# Nanobody design against MJ0540

The target was the uncharacterized protein MJ0540 from Methanocaldococcus jannaschii: MEEIIDVKNPKEVIEYLNNIDVDEYVEIYFGRVHVEGRLMHYNDGLIRLVHEKYGIIEVEIEKILDDLLELVHSNGEKRVVLRFY

The starting binder was a 124-residue nanobody: DVQLVESGGGLVQPGGSLRLSCAASGFTFSLYLMGWFRQAPGKEREFIGAIDKGGNIKYYAVSEKGRFTISRDNSKNTLYLQMNSLRPEDTAVYYCAAINEASDTPGAENWQYWGQGTLVTVSS

Folding the sequences together gives this model.
């Protein structure tokens, strides 16, 4: 099941990320960049994802908020797409 | 000519720390993804980590277990590797590398430029 949420204030992504559980899947699109992986840690604006191919991916979310296009959160029950504009 | 020159290697005791630097010249540093690799005697070259052009995305091999931190200073054309809690298994020649595109394999082949390496020896 997929839910699409249009987000006007990018800072709302901070609150959403606090509610994602460890090992749930996250995809982040900003500018021309796409990163993805299972959530390892999220704290103080720093997200760490683990990817089967790329290892540990560390992103400073607060530094890319102005370029944020889409965040996808999925688990075995749901898929949530946050769209930013 | 493109040059990548590593420095900061040396002899350190187990549990110690080292900070490696990689000074870059001959290309627009801020347009390149930068990475660290190492090669121990008799082993294949191994990916350690990479950092994107702006320093906002960092990649680490899972085997490093959070002991290493990659960073860059685009105003100084310099890449860094902070290594903590060093073990004898970290003994290797450490190389910096550069690639001009964000490929789907930051730890894979096709890195364009390489340094000559700096030796790190971890021994009591």
């Amino acid at each position: 099941m997929e839910e699409i949420i249009d987000v006007k204030n990018p800072k709302e992504v901070i609150e959403y990320l606090n509610n994602i559980d460890v090992d749930e899947y996250v995809e982040i699109y900003f500018g021309r960049v796409h990163v993805e992986g299972r959530l390892m840690h999220y704290n103080d604006g720093l997200i760490r994802l683990v990817h089967e191919k790329y290892g540990i991916i560390e992103v400073e979310i607060e530094k890319i908020l102005d370029d944020l296009l889409e965040l996808v959160h999925s688990n075995g029950e749901k898929r949530v797409v946050l769209r930013f504009y | 000519d493109v040059q990548l020159v590593e420095s900061g290697g040396g002899l350190v005791q187990p549990g110690g720390s080292l900070r490696l630097s990689c000074a870059a010249s001959g290309f627009t540093f801020s347009l390149y993804l930068m990475g660290w690799f190492r090669q121990a005697p008799g082993k294949e070259r191994e990916f350690i980590g990479a950092i994107d052009k702006g320093g906002n995305i960092k990649y680490y091999a899972v085997s490093e277990k959070g002991r290493f931190t990659i960073s860059r200073d685009n105003s100084k054309n310099t890449l860094y590797l902070q290594m903590n809690s060093l073990r004898p298994e970290d003994t290797a020649v450490y190389y910096c590398a550069a690639i001009n595109e964000a490929s789907d394999t930051p730890g894979a082949e096709n890195w364009q430029y390489w340094g000559q390496g700096t030796l790190v020896t971890v021994s009591s």

The site centered on a target strand. Binder residues Asn56, Lys58 and Tyr60 made backbone-to-backbone hydrogen bonds with target Glu60, Glu58 and Ile56, respectively. The binder's Ile57 rested on a hydrophobic target patch of Phe30, Val33, Val35 and Val59. Binder Tyr59 lay against target Tyr54 and Ile57, while binder Thr105 touched Tyr54 and binder Val62 met target Gly55.

Numbering is sequential along each chain and follows no antibody scheme. All structures and binding outcomes were computational estimates, and none was measured.

## CDR2 along the target strand

Step 1 combined K58W in CDR2 with T105M in CDR3 and was predicted to give a far poorer binder than the starting design. Lys58 had paired with target Glu58 and Thr105 had touched target Tyr54, but the mutant could not be placed reliably. Neither mutation could be blamed alone, and both were dropped.

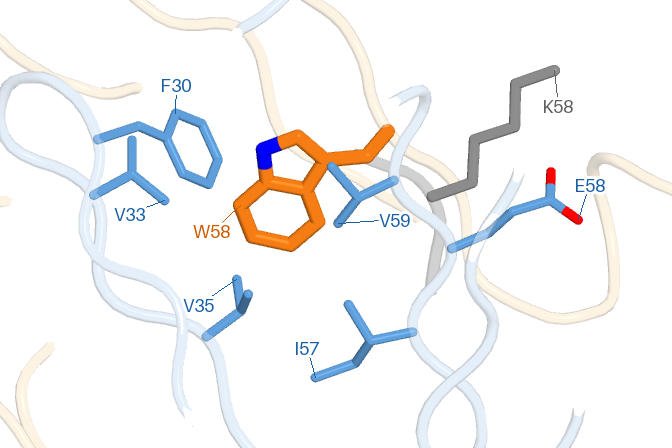
K58W is shown with the old side chain gray, the new one orange, and target Phe30, Val33, Val35, Ile57, Glu58 and Val59 blue. Throughout, dashed lines are the polar contacts of just the one model drawn; the text follows the consensus of the predictions, so the two can differ.

Step 2 introduced N56W and I57H, and the result was a steep decline in predicted binding. No dependable binding arrangement emerged, and the pair was discarded. Polar histidine may have suited the hydrophobic patch poorly, although tryptophan's bulk near target Ile64 could also have contributed.

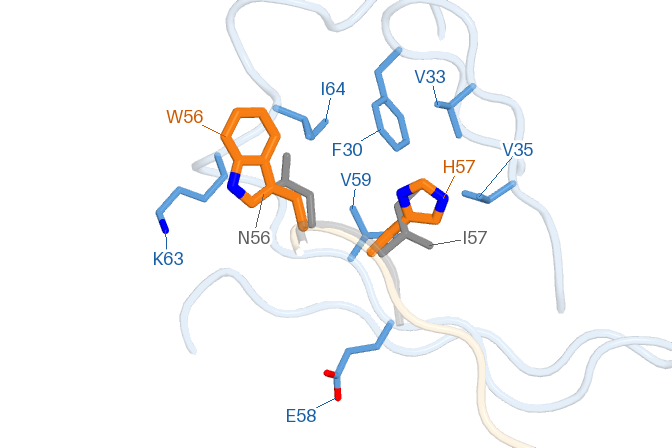
I57H and N56W are shown with target Phe30, Val33, Val35, Glu58, Val59, Lys63 and Ile64.

With N56V and Y59I in step 3, the starting design was roughly matched in predicted binding and stayed in place. Val56 kept the backbone bond but traded target Ile64 for Lys63, and Ile59 held target Tyr54 while losing target Ile57. Gains elsewhere, including a salt bridge from binder Lys58 to target Glu58, may have offset reduced packing on the hydrophobic patch.

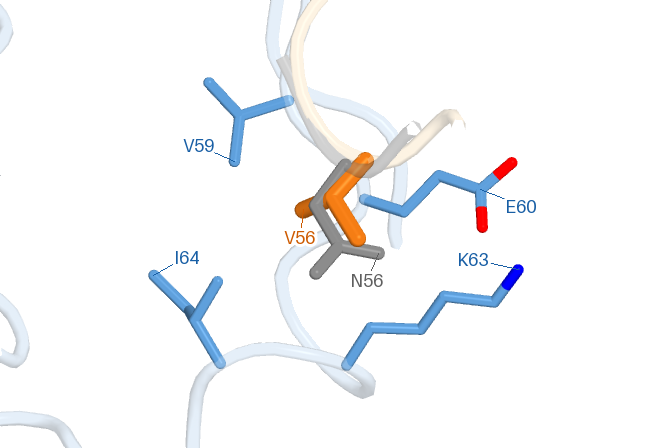
N56V is shown beside target Val59, Glu60, Lys63 and Ile64.

According to the structural model, N56H in step 4 slightly increased binding. Histidine kept asparagine's contacts, added a hydrogen bond to target Glu60 and reached Lys63 on the target helix, though binder Ile57 lost target Val59. The larger polar ring plausibly bridged strand and helix better, and this variant became the working design.

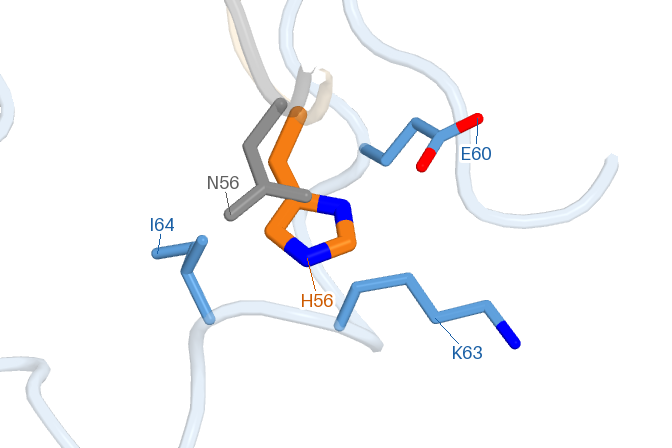
N56H is shown beside target Glu60, Lys63 and Ile64.

When H56Y and T105I were applied in step 5, modelled binding strengthened, and both were kept. Tyr56 retained the backbone bond and the packing against target Lys63 and Ile64 but gave up the extra hydrogen bond to Glu60. Ile105 only grazed target Tyr54, where threonine had packed. These contacts did not explain the gain.

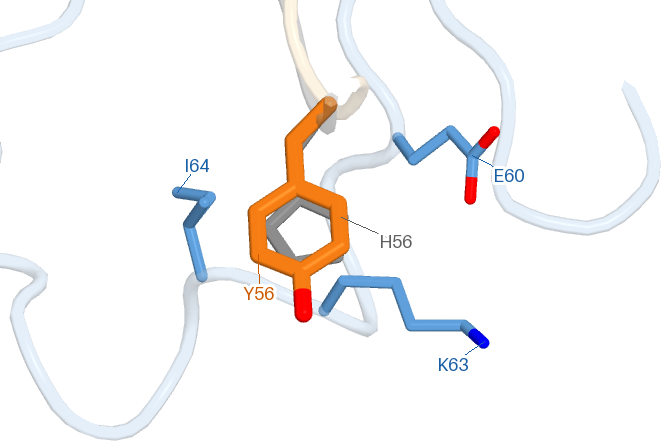
H56Y is shown with target Glu60, Lys63 and Ile64.

## The target's Glu58 and Glu60

Under K58N in step 6, predicted affinity fell sharply, so lysine stayed. Lys58 had bonded to target Glu58 through its backbone, which asparagine could in principle also do, yet the mutant had no reliable placement. The side chain therefore mattered, probably through its positive charge near the two target glutamates.

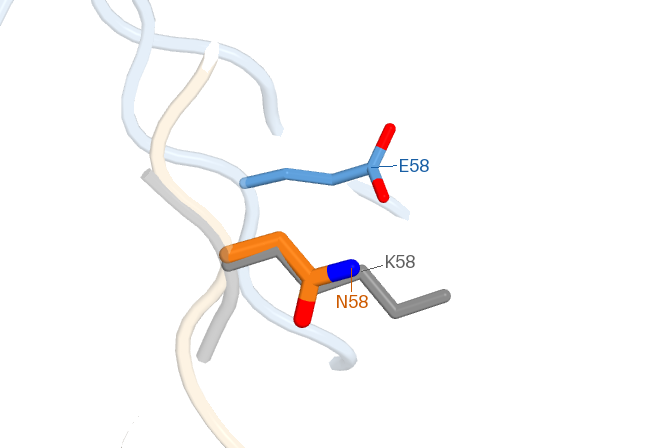
K58N is shown opposite target Glu58.

Against the working design, Y56N with K58H in step 7 was predicted to leave a much poorer binder, and neither was retained. Asn56 lost tyrosine's contact with target Ile64. His58 kept the backbone pairing and added packing and a hydrogen bond to target Glu58. Histidine is mostly neutral, so lost charge may have outweighed those additions, though the two mutations were not separated.

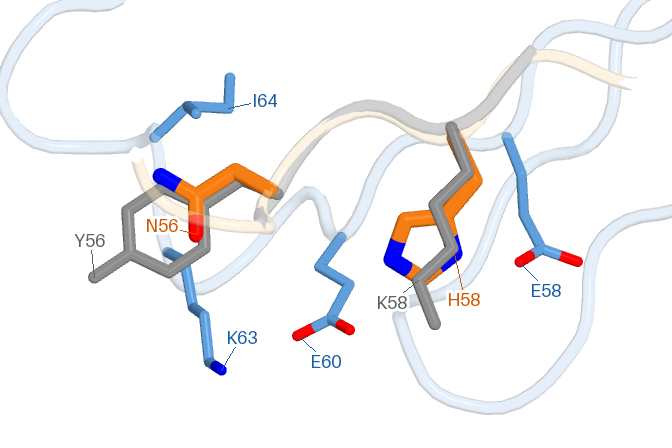
Y56N and K58H are shown with target Glu58, Glu60, Lys63 and Ile64.

Introducing K58R and G107L in step 8 brought an improvement in computed binding, and both entered the working design. Arg58 preserved lysine's backbone bond, formed salt bridges with target Glu58 and Glu60, and lay against the latter. Its broad, positively charged tip suited the acidic pair. Binder position 107 in CDR3 had no steady target contact before or after, making arginine the likelier, though unproven, contributor.

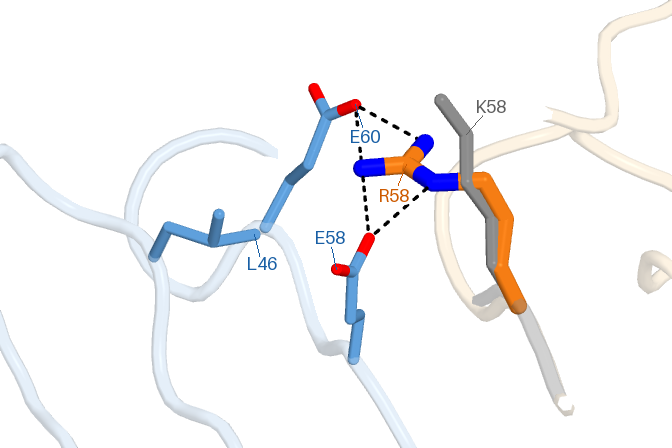
K58R is shown with target Leu46, Glu58 and Glu60.

## The hydrophobic patch and neighboring helix

With G55Y and Q112F in step 9, the working design was outperformed in the predictions, and both were carried forward. Gly55 had scarcely reached target Glu60, whereas Tyr55 settled against target Phe30, Val33, Ile64 and Asp67 and hydrogen-bonded to Asp67. A ring with a polar tip plausibly suited this patch and its acidic rim, even though binder Tyr56 lost its backbone bond and its contact with Ile64. Binder position 112 in CDR3 made no steady target contact with either side chain, but an indirect contribution remained possible.

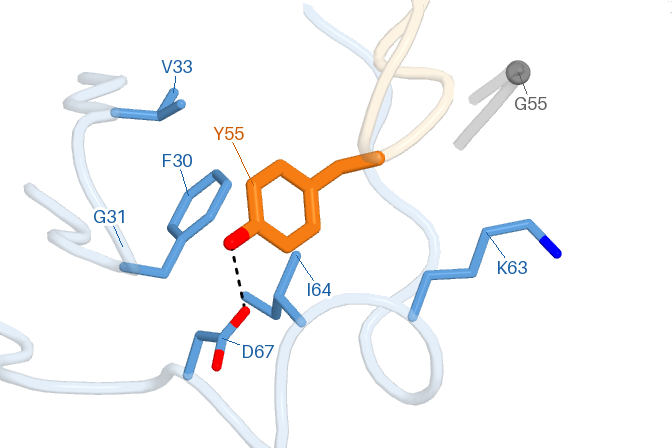
G55Y is shown, with the old binder laid onto the new pose, among target Phe30, Gly31, Val33, Lys63, Ile64 and Asp67.

In the model, Y56E with R58Y in step 10 greatly decreased binding, and the pair was rejected. Glu56 replaced packing against target Lys63 with a salt bridge but brought negative charge close to target Glu60. Tyr58 kept the backbone bond and packing at target Glu58 while losing both salt bridges. Repulsion and lost attraction probably outweighed new salt bridges elsewhere, to target Arg32 and Asp67.

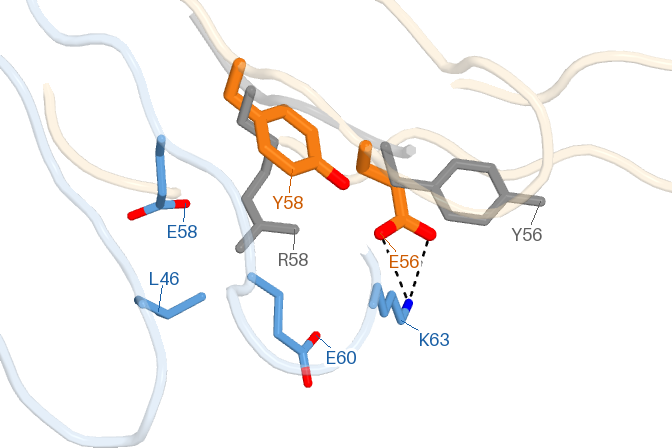
R58Y and Y56E are shown with target Leu46, Glu58, Glu60 and Lys63.

## Target Tyr54 and the CDR2 tyrosines

When S103D was applied to CDR3 in step 11, predicted binding stayed about the same, and serine was retained. Ser103 had made a backbone hydrogen bond with target Tyr54, which Asp103 only brushed. Either that bond contributed little, or new packing by binder Asp104 and Tyr60 compensated.

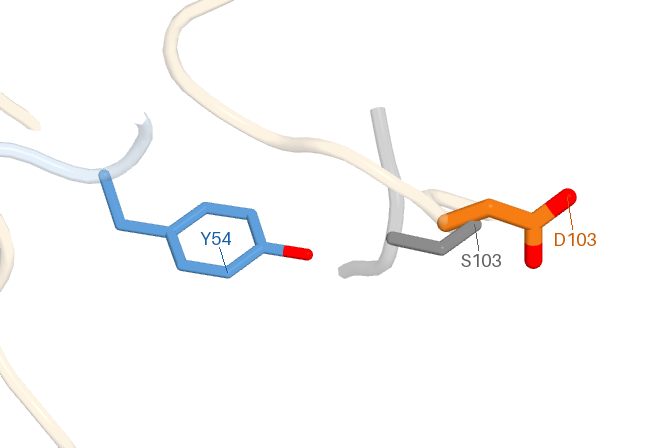
S103D is shown beside target Tyr54.

Under Y55I and R58Y in step 12, expected affinity dropped steeply, and neither was adopted. Ile55 lost tyrosine's contacts with the hydrophobic patch and target Asp67. Tyr58 lay against both target glutamates and hydrogen-bonded to Glu60, but could not form arginine's salt bridges. Either loss could have driven the result, which came despite binder Tyr56 recovering its backbone bond.

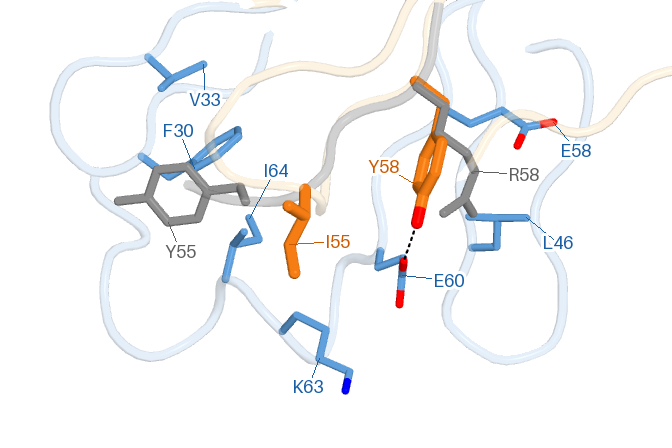
R58Y and Y55I are shown with target Phe30, Val33, Leu46, Glu58, Glu60, Lys63 and Ile64.

Y59L in step 13 was predicted to leave a poorer binder than the working design and was set aside. Leucine kept contact with target Tyr54 but exchanged target Ile57 for Gly55, and binder Ser103 lost its hydrogen bond. The shorter side chain apparently could not span the surface that tyrosine covered.

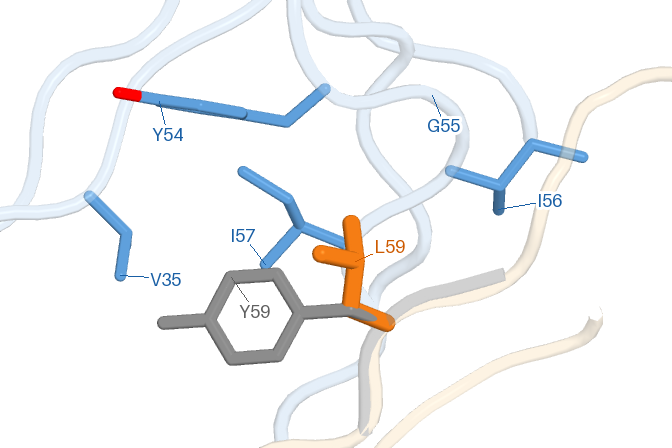
Y59L is shown with target Val35, Tyr54, Gly55, Ile56 and Ile57.

Introducing Y59W in step 14 brought a decline in modelled binding, so tyrosine stayed. Tryptophan held target Ile57 but lost Tyr54, while binder Tyr56, Arg58 and Ser103 each shed a contact. Touching both target residues seemed more useful than ring size. Ile59 had missed one without a net penalty in step 3, but in a different background and alongside N56V.

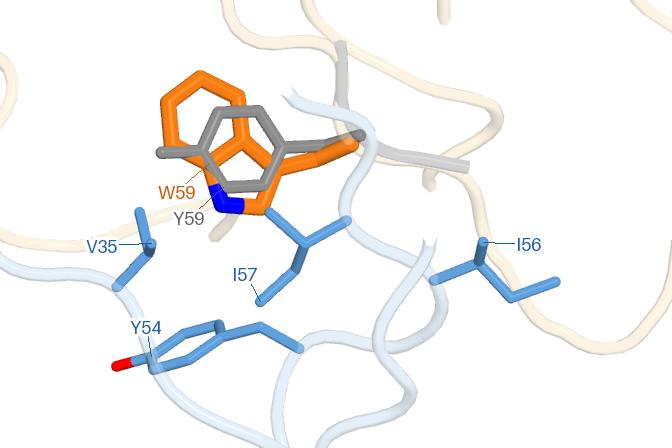
Y59W is shown with target Val35, Tyr54, Ile56 and Ile57.

## The whole interface

The best design came from step 9, carried G55Y, N56Y, K58R, T105I, G107L and Q112F, and was predicted to bind far better than the start: DVQLVESGGGLVQPGGSLRLSCAASGFTFSLYLMGWFRQAPGKEREFIGAIDKGYYIRYYAVSEKGRFTISRDNSKNTLYLQMNSLRPEDTAVYYCAAINEASDIPLAENWFYWGQGTLVTVSS

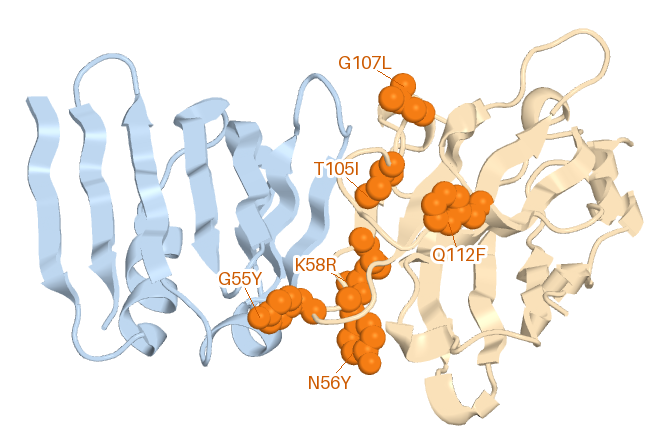
The final complex is shown with the target pale blue, the binder pale orange, and side chains that differ from the start as orange spheres.

The predictions favored an interface carried by CDR2, with binder positions 58 and 60 pairing their backbones with the target strand. They favored tyrosine at 55 to cover the hydrophobic patch and reach target Asp67, arginine at 58 to engage both glutamates, and tyrosine at 59 to span target Tyr54 and Ile57. Tyrosine at 56 beside target Lys63 and hydrophobic isoleucine at 57 completed the set, while binder Val62, Ser103 and Pro106 added contacts around target Tyr54 and Gly55. Several of these preferences rested on paired mutations.

The clearest thing to avoid was losing the positive charge at binder position 58, since every such variant was predicted to bind far worse. The predictions also disfavored leucine or tryptophan at 59 and, less certainly, isoleucine at 55, glutamate or tryptophan at 56, and histidine at 57.